Researcher: The target is the UPF0250 protein ENQ80_22410 from Gammaproteobacteria, possibly one domain of it. Its site spans strands, a helical face and nearby loops.

Target sequence: MSGPDESLLEFPTDLPIKVFGRNDSDFRAAVVSIIEKHYGGAYTLAEVESKKAAYVSLTVTVRAESRAQIDAVYRELVAHELILMAL

Starting minibinder, 85 residues in three helices: SEENIEMAKEIIDILKSDEDFSYDPKIYKYYKKVIEGSIELAEKKGDSAKLFALKILQAFSKNATLSPEERAEEANKVLEELKKQ

Co-folded model of the target and the binder:
Amino acid sequence: MSGPDESLLEFPTDLPIKVFGRNDSDFRAAVVSIIEKHYGGAYTLAEVESKKAAYVSLTVTVRAESRAQIDAVYRELVAHELILMAL
Amino acid sequence: SEENIEMAKEIIDILKSDEDFSYDPKIYKYYKKVIEGSIELAEKKGDSAKLFALKILQAFSKNATLSPEERAEEANKVLEELKKQ
Repeated sequence: MSGPDESLLEFPTDLPIKVFGRNDSDFRAAVVSIIEKHYGGAYTLAEVESKKAAYVSLTVTVRAESRAQIDAVYRELVAHELILMAL
Repeated sequence: SEENIEMAKEIIDILKSDEDFSYDPKIYKYYKKVIEGSIELAEKKGDSAKLFALKILQAFSKNATLSPEERAEEANKVLEELKKQ
């Protein structure tokens, strides 16, 4: 019987989490706070700005240890008012 | 709204230019489920800005075999549909 986790994810794995929002310090602080809560300081961060620099994508690469761990961080990311979306 | 349209154009620019935006087959199904769940949440909360952005992302991400330019074209088609609402 196939469950929700039909992906080929095997743990641990390095997982790039992409987070989108307005290009400001409040958005960045929200993302970092959530990531640190779940992964501490063990992550890398890269940015891509939109052409007018009004929006930004943050790519946070974490060492994911379990499906439950990534479900939890994504749940918090997608629920946050300052975060447009995550994938 | 006009603000959401401007936002969507900016989001498409980011998606098209992001060199690391590629599909790893191992996590592709997981990404699709995250996007679907996020849309459901935005709909329940009535969050039009998030819903706009998520619909664009879903269109961009639908077919992993397309080039970034082709993915942006698919996203622009959805943007044009959203403008009519």

Modeller: All structures and outcomes here are computed, not measured. Each variant modifies the best design so far. Swaps are in the binder, and the residues they contact are the target's. Because swaps come in groups, individual causes are only inferred.

Researcher: What about Asp13Glu + Ile35Val + Leu41Ile + Lys50Leu? Binder Lys50 hydrogen-bonds to the backbone of target Val78, His80 and Ile83.

Modeller: This is predicted to be very damaging. Leucine still meets target Leu84, but its side chain cannot form those bonds, a likely cost. Position 41 also loses contact.

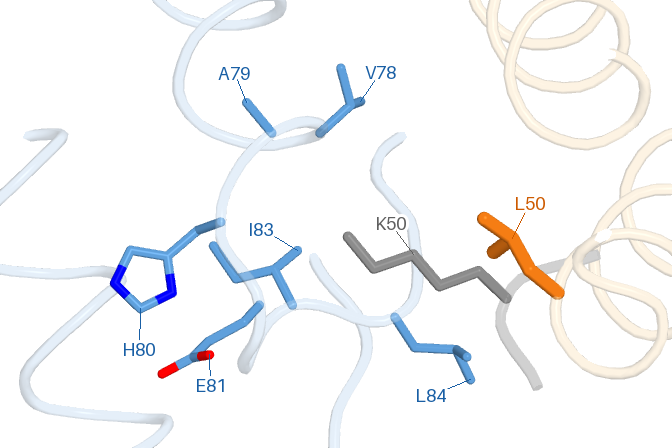
Lys50Leu, with the old side chain gray, the new one orange, and target residues including Val78, His80 and Ile83 blue. Throughout, dashed lines are the polar contacts of just the one model drawn; a bond that most other predictions lack is treated as absent in the text.

Researcher: And Asp13Lys + Phe21Val + Lys29Arg + Leu41Gln? The binder's loop residue Phe21 rests against target Lys18 and Leu87.

Modeller: It is expected to hurt badly. Binder Arg29 grazes target Pro4, and the other three disengage. Valine is probably too short to replace the ring.

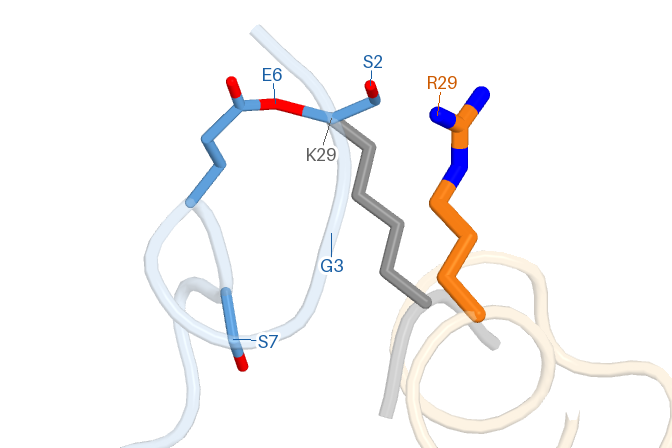
Lys29Arg near target Glu6 and Ser7.

Researcher: Glu10Gln + Ser38Gln + Ala42Met + Lys50Arg? Binder Glu10 bonds to target Ser50, Ser38 skims Val78, and Lys50 holds the backbone around His80.

Modeller: This is predicted to be advantageous, and all four carry forward. Binder Gln10 keeps the Ser50 bond, Gln38 reaches the backbone of Ala86, and Arg50 bonds to that of Glu81, Ile83 and Leu84. Longer hydrogen-bond donors may suit this exposed backbone.

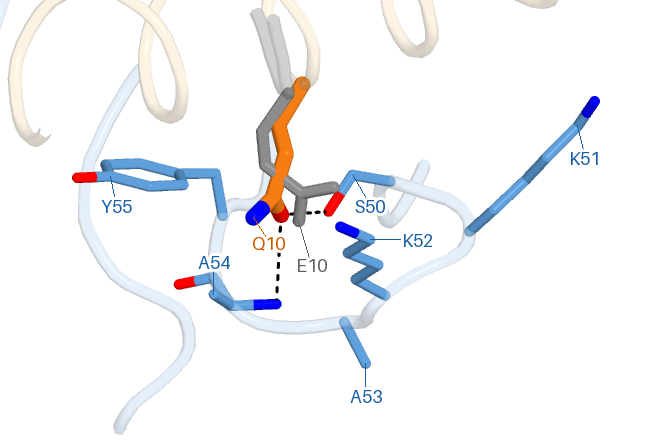
Glu10Gln beside target Ser50, Lys52, Ala54 and Tyr55.

Researcher: Ser17Trp + Lys26Leu + Val34Thr + Gln38Met? The last three, on helix 2, contact target Leu8, Tyr74 and Ala86 respectively.

Modeller: The prediction is strongly damaging. Positions 26 and 34 let go, and methionine loses the Ala86 bond, which probably loosens this helix's hold.

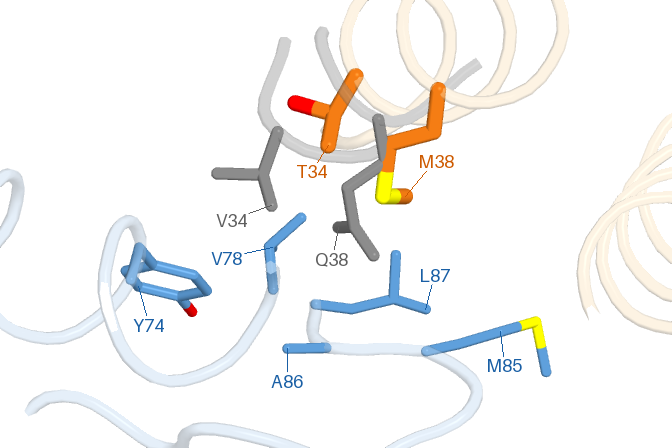
Gln38Met + Val34Thr near target Tyr74, Val78 and Ala86.

Researcher: Met7Pro + Leu15Pro + Gln38Arg + Leu57Ile? On helix 1, binder Met7 touches target Tyr55 and Leu84, while Leu15 touches Phe20.

Modeller: Expect this to hurt greatly. Position 7 loses Leu84, and arginine drops the Ala86 bond. The prolines, lacking backbone amide hydrogens, may also disrupt helix 1.

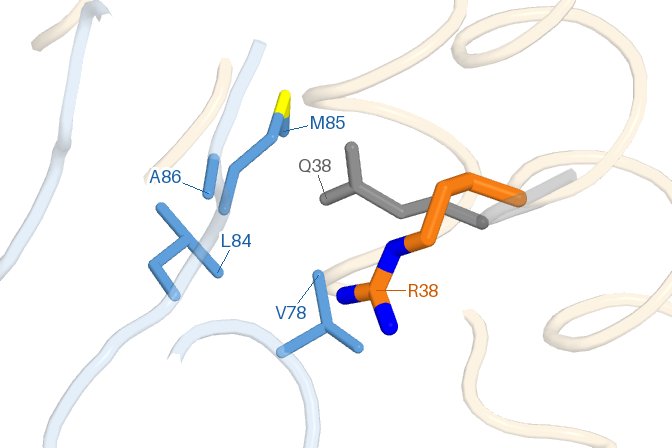
Gln38Arg beside target Val78 and Ala86.

Researcher: Glu6Ala + Asp13Met + Ile27Leu + Leu57Ile? Binder Glu6 forms a salt bridge with target Lys52, and Asp13 contacts Lys51.

Modeller: That is predicted to be highly damaging. Both contacts vanish, while binder Ile57 retains target Met85 and Leu87. Removing acids beside this lysine-bearing loop is a plausible cause.

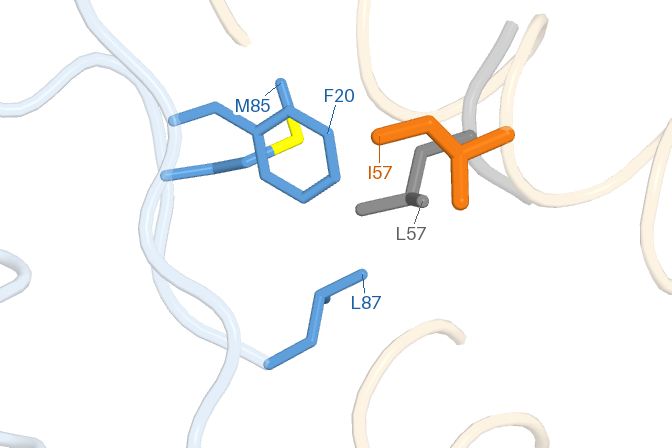
Leu57Ile with target Phe20, Met85 and Leu87.

Researcher: Asp20Asn + Phe21Leu + Lys26Arg + Arg50Leu? Binder Phe21 meets target Lys18 and Leu87, and Arg50 supplies backbone bonds.

Modeller: It is expected to hurt severely. Position 21 no longer reaches Leu87, and position 50 only leans on Leu84. Leucine seems a poor substitute in either role.

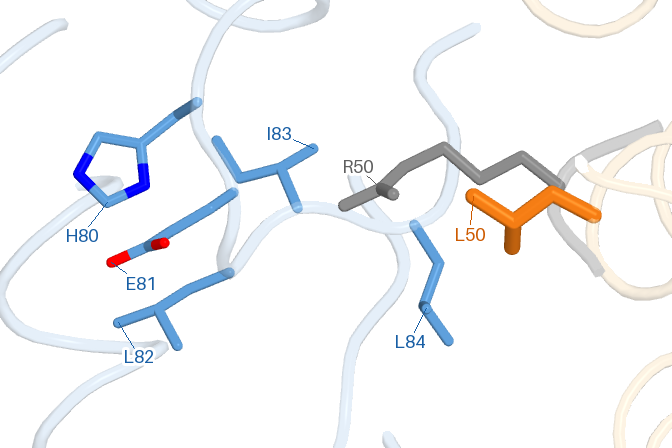
Arg50Leu beside target Glu81, Ile83 and Leu84.

Researcher: Asp13Ser + Val34Ile + Arg50Lys + Ala53Ile? On helix 3, binder Ala53 nestles against target Leu84 and Met85, near the arginine's bonds.

Modeller: This variant is predicted to be very damaging. Lysine keeps only the Ile83 bond, position 53 loses Leu84, and position 13 disengages. Isoleucine may be too bulky at 53.

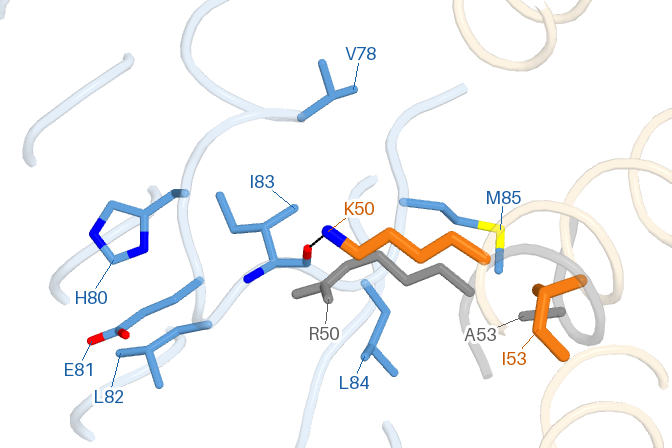
Arg50Lys + Ala53Ile near target Ile83, Leu84 and Met85.

Researcher: Ser17Ala + Tyr30Phe + Tyr31Arg + Ala49Glu? Binder Tyr30 sits among target Leu9, Arg67, Ile70 and Tyr74 and bonds to Asp71. Binder Tyr31 bonds to the Pro16 backbone.

Modeller: These are expected to help, and they join the best design so far. Binder Phe30 gives up Asp71 and Ile70 but gains target Leu15. Binder Arg31 keeps the Pro16 bond despite nearing positively charged Lys18, and binder Glu49 reaches Leu84. The new packing may outweigh the losses.

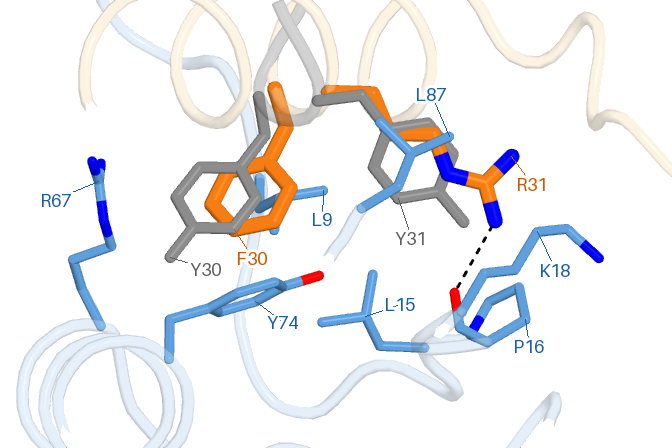
Tyr30Phe + Tyr31Arg among target Leu15, Pro16, Lys18 and Tyr74.

Researcher: Leu15Ile + Lys26Asp + Lys29Arg + Val34Glu? Binder Leu15 touches target Phe20, and Lys26 now pairs with target Glu10.

Modeller: This is predicted to be damaging. Both interactions disappear, though positions 26 and 29 still touch Leu8. Reversing the charge near a target acid probably contributes.

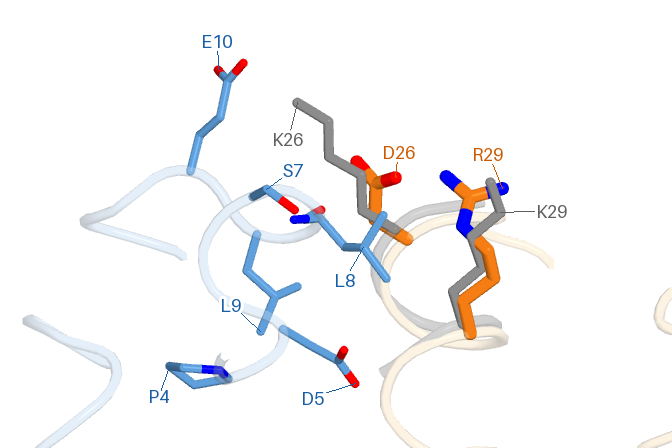
Lys26Asp + Lys29Arg near target Leu8 and Glu10.

Researcher: Gln10Asn + Asp13Glu + Lys26Arg + Leu54Met? Binder Gln10 bonds to target Ser50 and the Ala54 backbone.

Modeller: It is expected to hurt. Asparagine keeps Ser50 but seems too short for Ala54. Binder Arg26 trades its position's salt bridge for a bond to target Thr13.

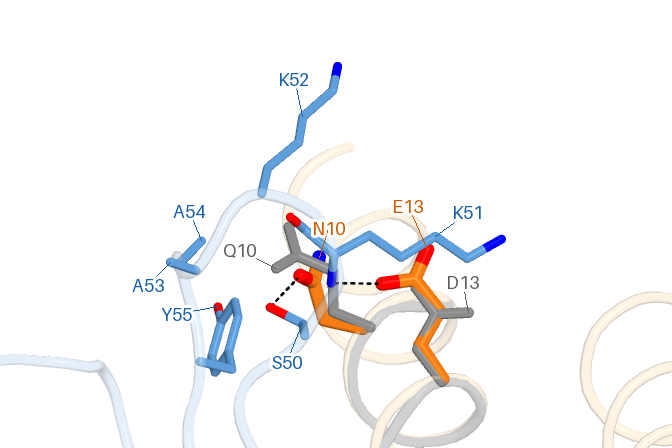
Gln10Asn + Asp13Glu beside target Ser50, Lys51 and Ala54.

Researcher: Ile14Val + Val34Leu + Arg50Glu + Ala53Leu? Binder Ile14 lies across target Phe20, Val48, Ser50, Tyr55 and Val56.

Modeller: The prediction is severely damaging. Valine covers less of that surface. Glutamate at 50 cannot donate bonds to backbone carbonyls and may be repelled by target Glu81.

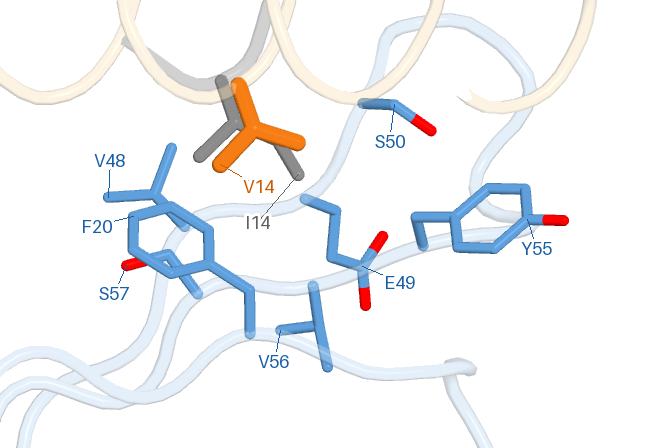
Ile14Val with target Phe20, Val48 and Tyr55.

Researcher: Leu15Trp + Ile27Ser + Lys29Tyr + Arg50Tyr? Binder Leu15 meets target Phe20, Lys29 meets Leu8, and Arg50 bonds to Glu81 and Ile83.

Modeller: These are expected to hurt a great deal. The rings at 15 and 29 find no lasting partner, and position 50 keeps only Leu84. Aromatic bulk apparently cannot replace the lost contacts.

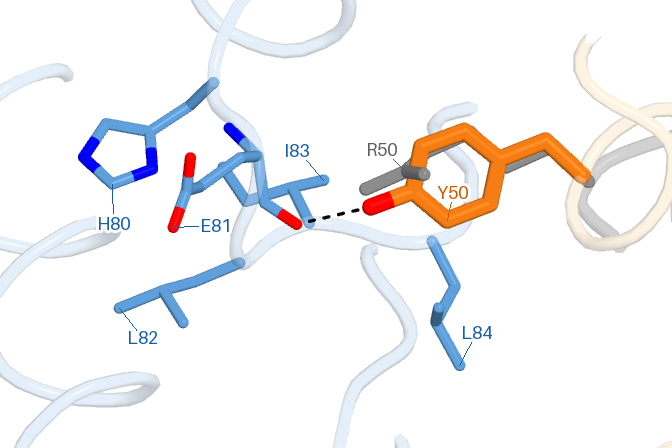
Arg50Tyr near target Glu81, Ile83 and Leu84.

Researcher: Gln10Glu + Ile14Thr + Phe21Tyr + Ile35Ala? Binder Phe21 and Ile35 share target Leu87, while Ile14 covers the strands.

Modeller: This is predicted to be very damaging. Position 10 loses the Ala54 bond, and both Leu87 contacts fade. Threonine gains a bond to the Ser50 backbone but leaves Tyr55 and Val56. Reduced hydrophobic packing is a likely cause.

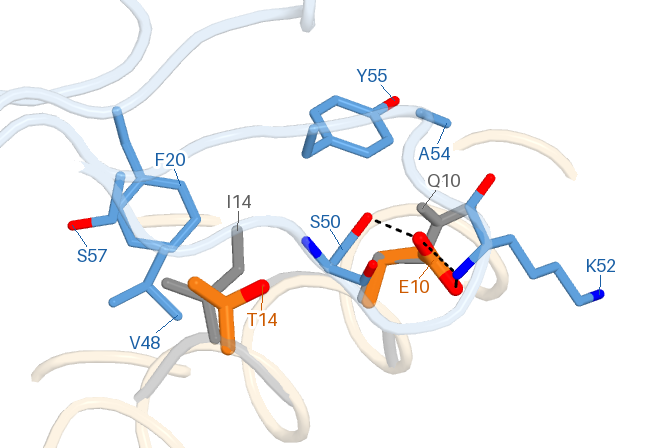
Gln10Glu + Ile14Thr with target Phe20, Ser50 and Tyr55.

Researcher: Gln10Tyr + Ile11Met + Phe21Glu + Arg50Val? In order, the old residues engage target Ser50, Met85, Leu87 and the Ile83 backbone.

Modeller: It is expected to hurt badly. The binder shifts, with Tyr10 spreading across target Phe20, Tyr55 and Ser57. That apparently cannot offset a detached position 21 and the missing bonds at 50.

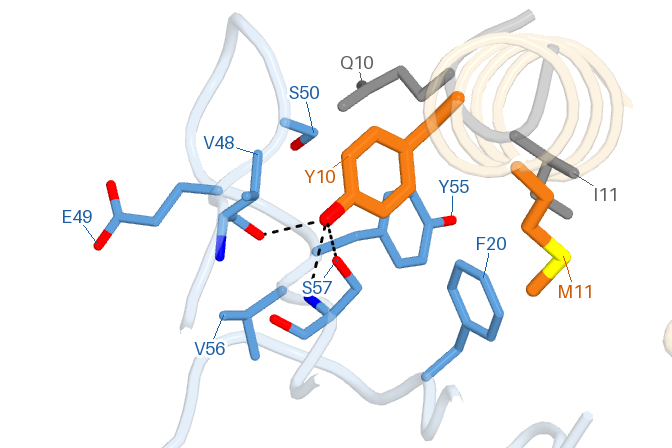
Gln10Tyr + Ile11Met near target Phe20, Tyr55 and Ser57, with the old binder laid onto the new pose.

Researcher: Ala17Met + Lys29Arg + Glu49Asp + Leu54Phe? Binder Ala17 brushes target Val48, binder Glu49 touches Leu84, and Leu54 touches Met85.

Modeller: The predicted effect is highly damaging. Methionine settles against Val48 and Ser50, but aspartate falls short of Leu84. Phenylalanine retains Met85 and might crowd it, though the contacts hardly explain so large a loss.

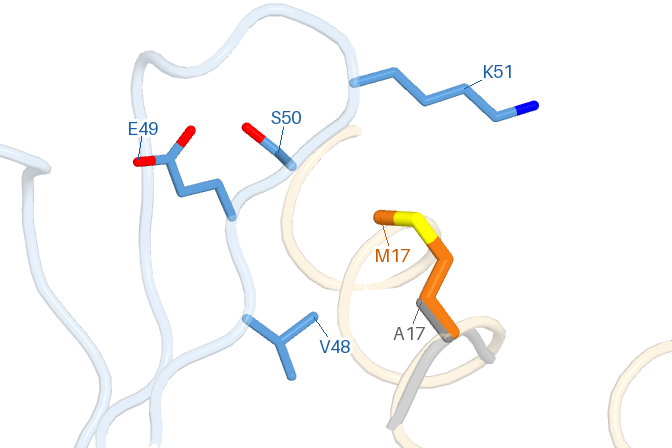
Ala17Met beside target Val48 and Ser50.

Researcher: Glu6Lys + Lys29Gln + Phe30Ala + Leu54Ile? Binder Glu6 pairs with target Lys52, and Phe30 lies among target Leu9, Leu15, Arg67 and Tyr74.

Modeller: Expect it to hurt severely. The salt bridge goes, and alanine merely grazes Leu8, probably leaving the ring's space unfilled.

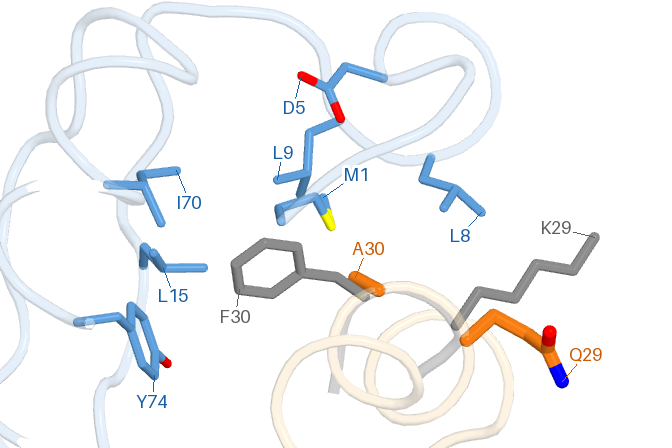
Phe30Ala + Lys29Gln near target Leu8, Leu9, Leu15 and Tyr74.

Researcher: Which design is best overall?

Modeller: The predictions favor the one carrying Glu10Gln + Ser38Gln + Ala42Met + Lys50Arg and Ser17Ala + Tyr30Phe + Tyr31Arg + Ala49Glu.

Final sequence: SEENIEMAKQIIDILKADEDFSYDPKIYKFRKKVIEGQIELMEKKGDSERLFALKILQAFSKNATLSPEERAEEANKVLEELKKQ

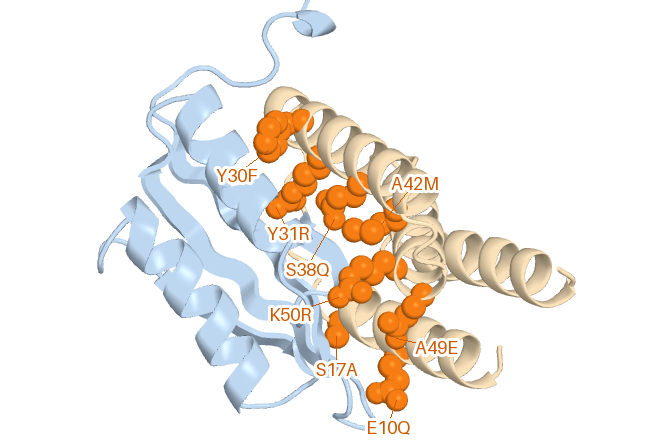
The final complex, with the target pale blue, the binder pale orange, and side chains that differ from the start as orange spheres.

Researcher: What does this target want from a binder?

Modeller: The predictions favor a hydrophobic center: binder Ile14 and Leu15 over target Phe20, Phe21 and Ile35 against Leu87, and an aromatic ring at 30 beside Tyr74. Small Ala53 and leucines at 54 and 57 cover target Met85.

Around that center, they favor long hydrogen-bond donors that reach target backbone, namely binder Gln10, Arg31, Gln38 and Arg50. Binder acids at 6, 13 and 18 face target lysines, and binder Lys26 faces target Glu10.

They disfavor variants that shorten positions 14, 21 or 30, enlarge 53, replace Arg50, reverse paired charges or put prolines in helix 1, although none of these swaps is assessed alone.